# Substitutions in a minibinder against TorT

The target is TorT, a bacterial periplasmic protein.

Target sequence: MFRFSPKLMMLAGLSLATAPGLALAERSSFPVELVQEDGSKKDADWPLITKEELTKPWNICVLFPHLKDSYWVAANYGIADEIARTGASMTLYEAGGYNNLSTQLSQMDNCIAQGFDGIILGAISADGVGALVKKATDAGIPVIDFVNGVNEPSVSGHALVSFYDLAFTTGKYLVEQAGGQPLKVGFFPGPQGAGWSDDAVRGFNDAIAGSSVEVLVTRRGDTGLNVQLDFISNALLTYDDIDWVVGVDIAAEAGAVAVRNAGLAGKVQVVAFDIIPPVYENIKAGDTKASPADFTTLQGRLAVDMVLRLLEGQTLAAKRAGPKPQMVTSDTIDSFEYTDMFAPKDFAVTFSLTEGQ

Starting minibinder, 87 residues: MTYRVTLTYSATGETAVFEFESADELEELFEEYAEEQDDPDLVRAQRAAVQSFAGAARELDKLGLPLEEIEGLDTDDGVALRFRALS

Co-folded model of the target and the binder:
């Protein structure tokens, strides 16, 4: 008597539903730029430490200037997700803003006194935190800066992408787009006297030096969306021969609006020198040509990897590294992982992770 | 020892300079300067920068740690602060 089992037929039929979804491979490395001791730069792949390589669930103090914007939320995501992936532990303290240097100093001193194993620091001041960085490193606590660096030489490593390099990347892109022909620019780099904005002006100008790219107007000022919209709208009215609007993240966002409002879409191009979610969407839609990405979430992952490798007694490939800046265009945007730049839409700010959570 | 703080309003490049021997003296000098100013939004921004620096100086003093020179501290109110020791 031959009997066929319906359960056996159901099991045989289910394997067709499990096809290629298994392509969700864990990230094992990403492209970086190493800054060597002589200041020279080198492309490399930075390998990420595995959970199996950790000898204990190291407890990491994370210090932010604030968590008020999507940029620092992306940094929080990159750190928190990497801490969770490796099985380390973290506590995040944010100082409430750039007016609160004294708060960040107190938070850092508390982390030293509480016996945290390592520190990841987004500094309020490159110079004003130096004594606490030295106190930590003298106590054998590695300090990795990221996003906002420090000048204190005892810092253990830097996970940074410079605004000089981002703006230089944009300038080189424009030289390529010009192809030796005149290309006229309105430039909107942000406030004068802000270190990151002054670095961007230097980087952009160095990249276009001796080329056919000409800056018709530069407008310095606050990065508020309405301020930048006014600057760019006025520049487009004053200069009828601007070919490209070049701006920092929010200025490029405003620039797309200004170009559209002036009826110049398709005639005047927009490019950023840093990417934010609205700029990303404008590139995807074709309203903005390009932006380099500084990969904020990867800067967070790199900072975690550096501190964990030092705690494991390893040597870093370089004291200073950053995700390699890459030009994001409409043609290439789908080749980038969104979460290498930004937090997922539903990410909740994470202040604490303990091993096994 | 004599110190110098320079406040630069990032939007305009306007500057104010103070030379002082303590955080308390800096705050006194700033409030004297502020009484002569006609722009309350600029004064508010400058005061936040002075208070941020004075707070940091006092915190480091409590900890027995040196206050190092600052080439640039960018505040939330758009003021860049520089700090030097003169002698």

All structures and binding outcomes here are computed predictions, and none comes from an experiment.

The site on TorT combines a helical surface, including L101, S102, L105, A131 and L132, with loops around G97–N100, I124–G128 and P191–A194. The acidic target residues D109, D127 and E152 also belong to it. The binder meets this site mainly through helix 2, strand 3 and the loops flanking that strand.

## G55→A

Binder G55, in helix 2, only grazes target S102. With alanine here, predicted affinity increases over the starting design.

A55 makes the same marginal contact, so the interface offers no clear explanation. Alanine favors helices more than glycine does and may steady helix 2. The substitution is carried forward.

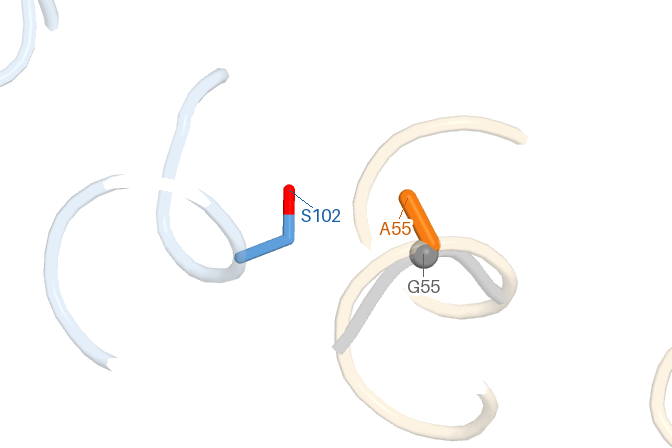
G55→A beside target S102, with the old residue in gray, the new one in orange and target residues in blue. These views use one predicted model apiece and draw its polar contacts as dashes; a bond that most other predictions lack is treated as absent in the text.

## S52→N

In helix 2, binder S52 rests against target N99 and hydrogen-bonds to its backbone. Asparagine is predicted to diminish binding sharply relative to the best design so far.

N52 still touches N99, but bonds to the backbone of target Y98 and L101 instead, while binder I70 loses its packing against target D127 and G128. The longer side chain probably finds its new partners at the expense of the fit elsewhere. Serine stays.

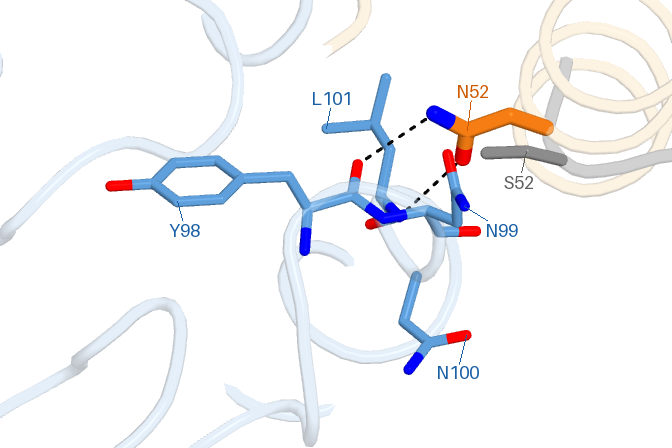
S52→N with target Y98, N99, N100 and L101.

## A56→N

Binder A56, one helical turn along, lies against target L101. Substituting asparagine is predicted to be severely damaging.

This design has no reliably predicted placement on TorT, so its contacts cannot be interpreted. Plausibly, a larger polar group fits poorly where a methyl group meets a leucine. Alanine is retained.

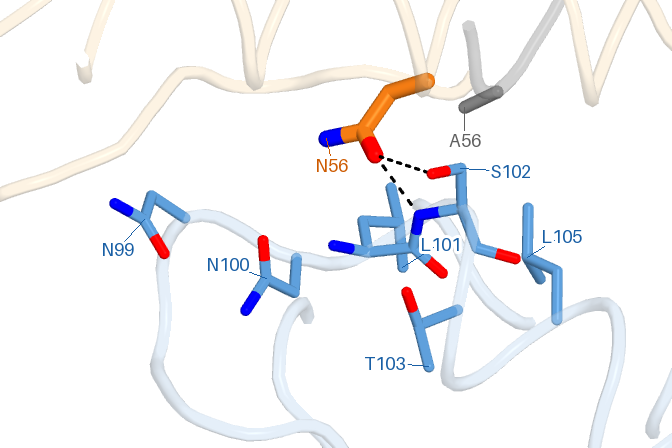
A56→N with target N99–T103 and L105.

## E68→P

Binder E68 sits in the loop after helix 2, close to the similarly charged target E152. Proline is predicted to be tolerated, performing about as well as the best design so far.

P68 packs against target D127 and G128, and binder E59 gains contact with target L105, but binder I70 loses G128. These gains and losses may cancel, even with the apparent charge repulsion gone. The substitution is not kept.

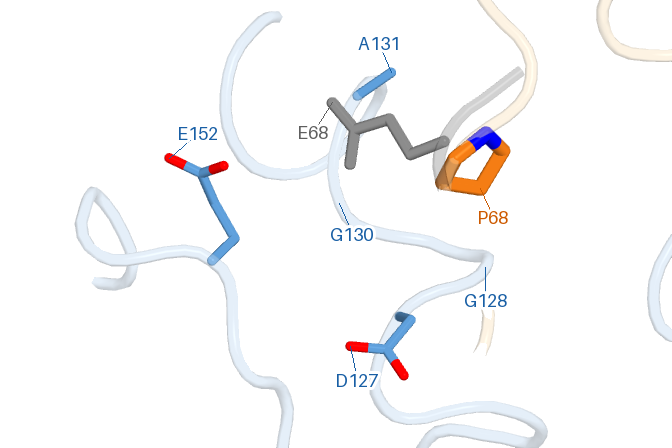
E68→P near target D127, G128, G130, A131 and E152.

## I70→T

In the same loop, binder I70 lies across target D127 and G128. Predicted affinity decreases when it becomes threonine.

T70 hydrogen-bonds to D127, and binder E68 picks up contacts with target G130 and A131. However, the backbone of binder E71 loses its bond to D127, and binder D76 loses its bond to the target N99 backbone. The new polar contacts seem a poor trade for nonpolar packing and the existing bonds. Isoleucine stays.

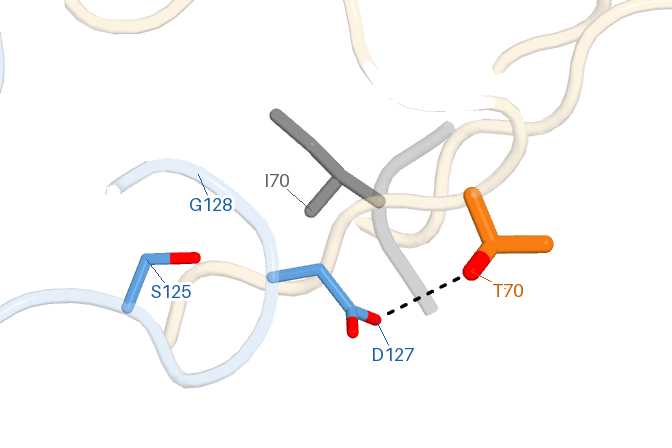
I70→T with target S125, D127 and G128.

## E69→R

The neighboring binder loop residue, E69, makes only glancing contact with target D127. Reversing its charge with arginine is predicted to diminish binding.

R69 merely brushes target D127 and G128, forming no salt bridge. Binder I70 loses its packing against D127, and the acidic binder E71 now lies near that aspartate. A disturbed loop may outweigh any attraction between opposite charges, and the design is set aside.

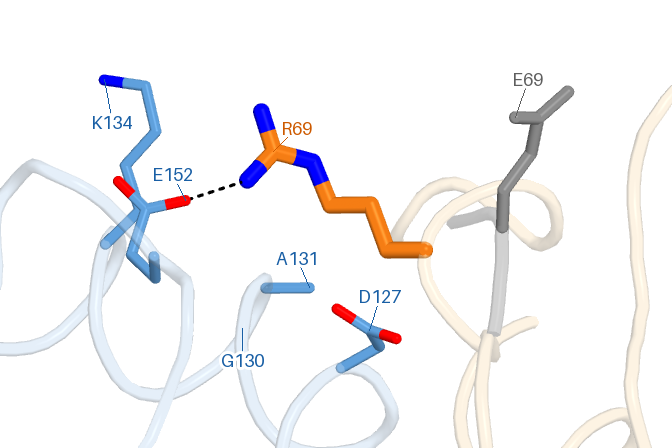
E69→R near target D127, G130, A131, K134 and E152, with the old binder laid onto the new pose.

## D74→F

Binder D74, in strand 3, touches target A194. Phenylalanine at this position is predicted to boost binding.

F74 keeps that contact and also reaches target P191 and G193. Proline, glycine and alanine offer a surface with no charged side chains, which probably suits a broad aromatic ring better than a carboxylate that must shed water to approach. The best design so far now carries G55→A and D74→F.

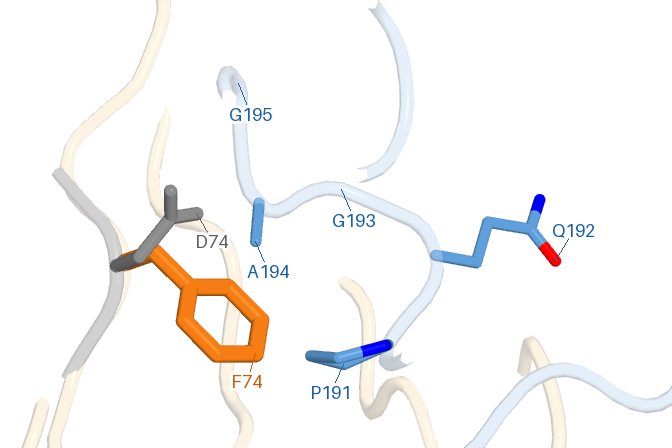
D74→F beside target residues P191–G195.

## I70→R

This design places arginine at binder position 70, where isoleucine packs against target D127 and G128. Predicted affinity decreases steeply.

R70 only skims target D127 and N151. The binder shifts on TorT, and its A56 loses a contact with target S102. Together with the threonine result, this suggests that the position needs nonpolar packing despite the nearby acid. I70 remains.

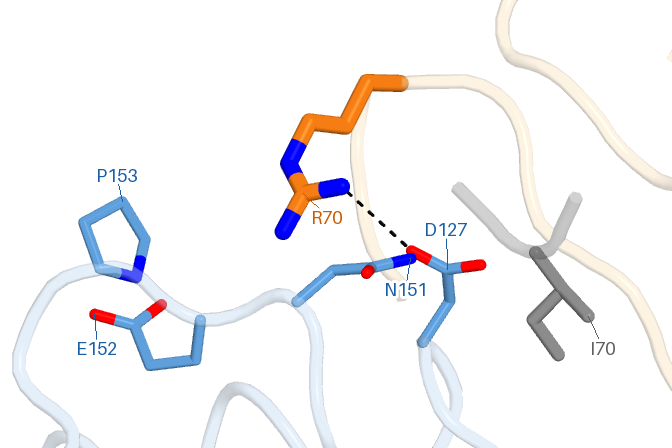
I70→R near target D127, N151, E152 and P153, with the old binder superimposed on the new pose.

## E68→L

Leucine now replaces binder E68, the loop glutamate near target E152. The substitution is predicted to be highly damaging.

L68 finds no consistent partner, and the binder moves, losing the contacts of its A56 with target S102 and its F74 with target G193. Proline removes the same charge without penalty, so charge loss alone is an unlikely cause. The loop's shape may matter more. E68 is retained.

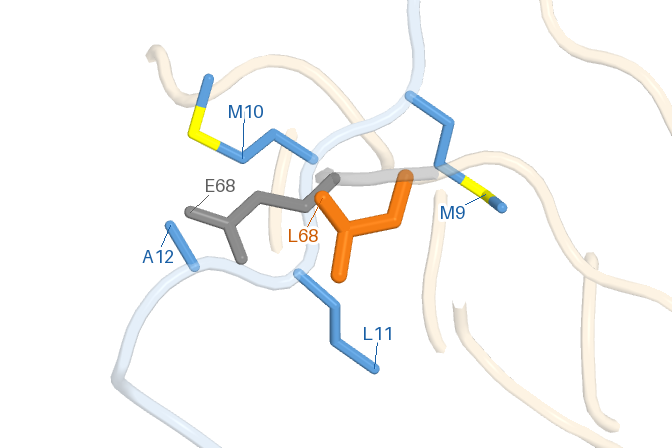
E68→L with target M9, M10, L11 and A12, and the old binder overlaid on the new pose.

## E59→L

Back in helix 2, binder E59 sits against target S106. Changing it to leucine leaves predicted affinity essentially unchanged.

L59 touches both target L105 and S106. The extra nonpolar contact apparently adds little, or is offset by the loss of glutamate. The best design so far keeps E59.

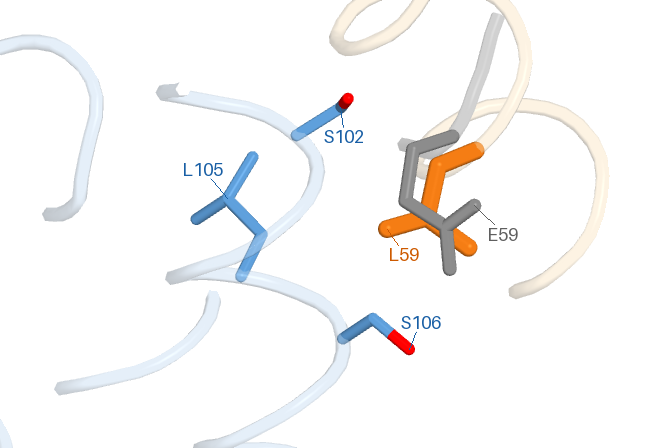
E59→L with target S102, L105 and S106.

## S10→D

Binder S10, in an early loop, hydrogen-bonds to the backbone of target Q192. Aspartate here is predicted to diminish binding greatly.

D10 keeps a bond to that backbone and adds packing against target P191. Elsewhere, binder L73 gains target L101, while binder A80 loses target G193. These changes do not readily explain so large a drop, though partly burying a charge against this loop could be costly. Serine stays.

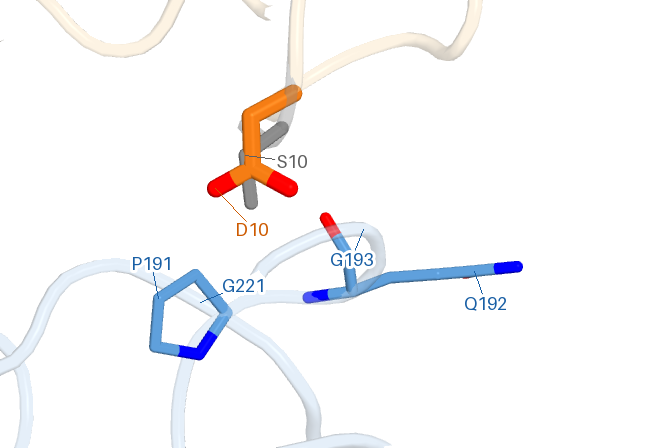
S10→D near target P191, Q192, G193 and G221.

## D76→E

Binder D76, in the loop after strand 3, nestles against target G97, Y98 and N99. It hydrogen-bonds to the backbone of Y98 and N99, and its own backbone bonds to N99. Lengthening it to glutamate is predicted to be damaging.

E76 gains a salt bridge with target K68 and keeps most of the old contacts, but loses the bond to the N99 backbone. Binder F74 also loses target G193. Aspartate's shorter reach probably matches this loop better, and it is retained.

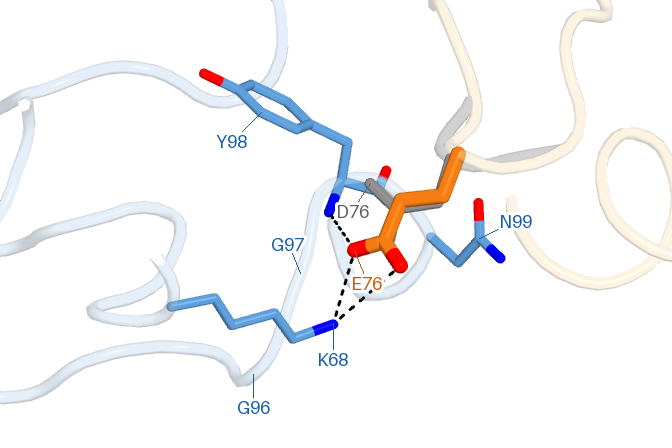
D76→E with target K68 and G96–N99.

## Q51→E

Binder Q51 lies in helix 2 and has no lasting contact with TorT. Glutamate is predicted to be tolerated, with no clear gain or loss.

E51 has no steady partner either, which likely explains the indifference, although binder L73 picks up contact with target I124. The substitution is not carried forward.

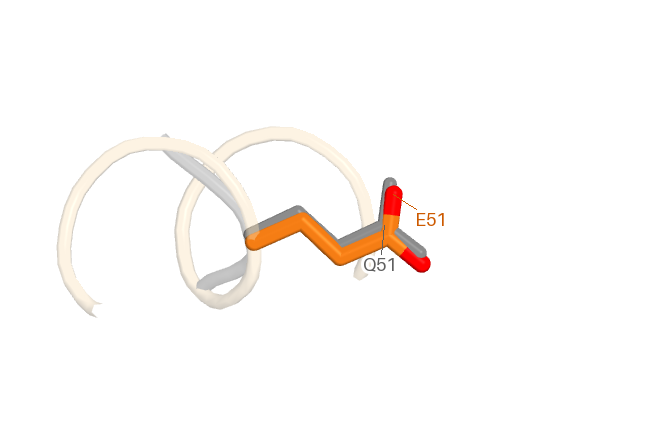
Q51→E, with no target residue close enough to be drawn.

## D76→R

Arginine takes the place of binder D76, which packs and hydrogen-bonds along target G97–N99. Predicted affinity decreases markedly.

R76 retains only packing against target Y98, and binder F74 loses target G193. Arginine cannot accept hydrogen bonds from backbone amides as a carboxylate can. Alongside the milder loss with glutamate, this suggests that both length and chemistry matter here. D76 stays.

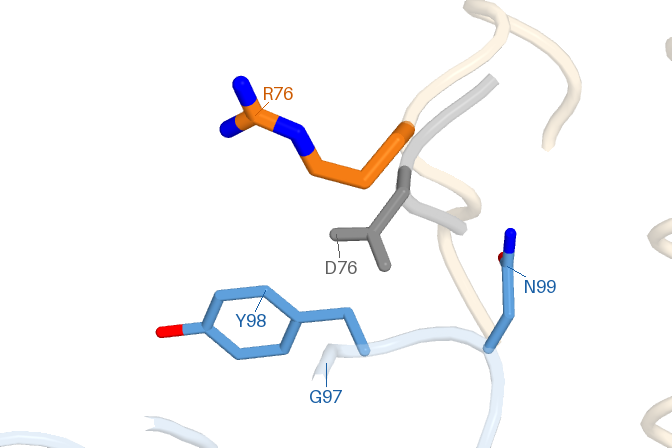
D76→R with target G97, Y98 and N99.

## The final design

The best design overall combines G55→A and D74→F, and its predicted affinity increases greatly over the start. Its interface is modelled with confidence.

Final sequence: MTYRVTLTYSATGETAVFEFESADELEELFEEYAEEQDDPDLVRAQRAAVQSFAAAARELDKLGLPLEEIEGLFTDDGVALRFRALS

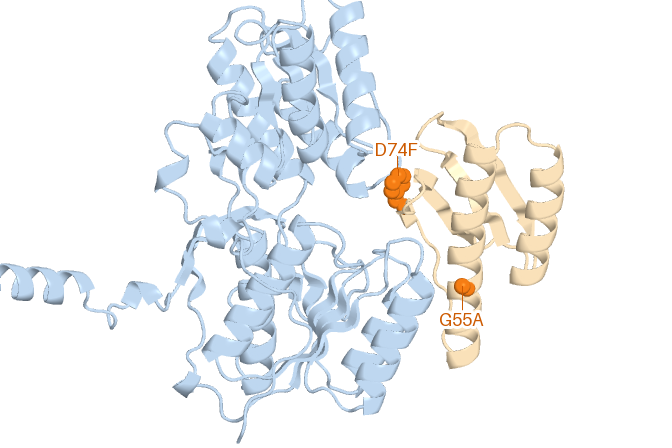
The whole final complex, with TorT in pale blue, the binder in pale orange and the side chains from G55→A and D74→F as orange spheres.

## What TorT wants from a binder

At the target's G97–N99 loop, the predictions favor short polar side chains that bond to backbone: serine at binder position 52 and aspartate at 76, with binder D77 also bonding to N99. At the target's P191–A194 loop, they favor an aromatic ring at binder position 74 and a small, neutral serine at 10.

Against the target's helices, the favored binder has alanines at 55 and 56, with L60, L63, L65 and P66 supplying further packing that these substitutions do not test. Beside target D127 and G128, it uses the nonpolar I70 and a backbone hydrogen bond from E71. Binder positions 51 and 59 each accept the substitution tried, while 68 accepts proline but not leucine.

The predictions argue against larger polar side chains at binder positions 52 and 56, a longer residue at 76, a negative charge at 10, polar replacements at 70 and arginine at 69. An added hydrogen bond or salt bridge is not predicted to be advantageous here when it disturbs the existing fit.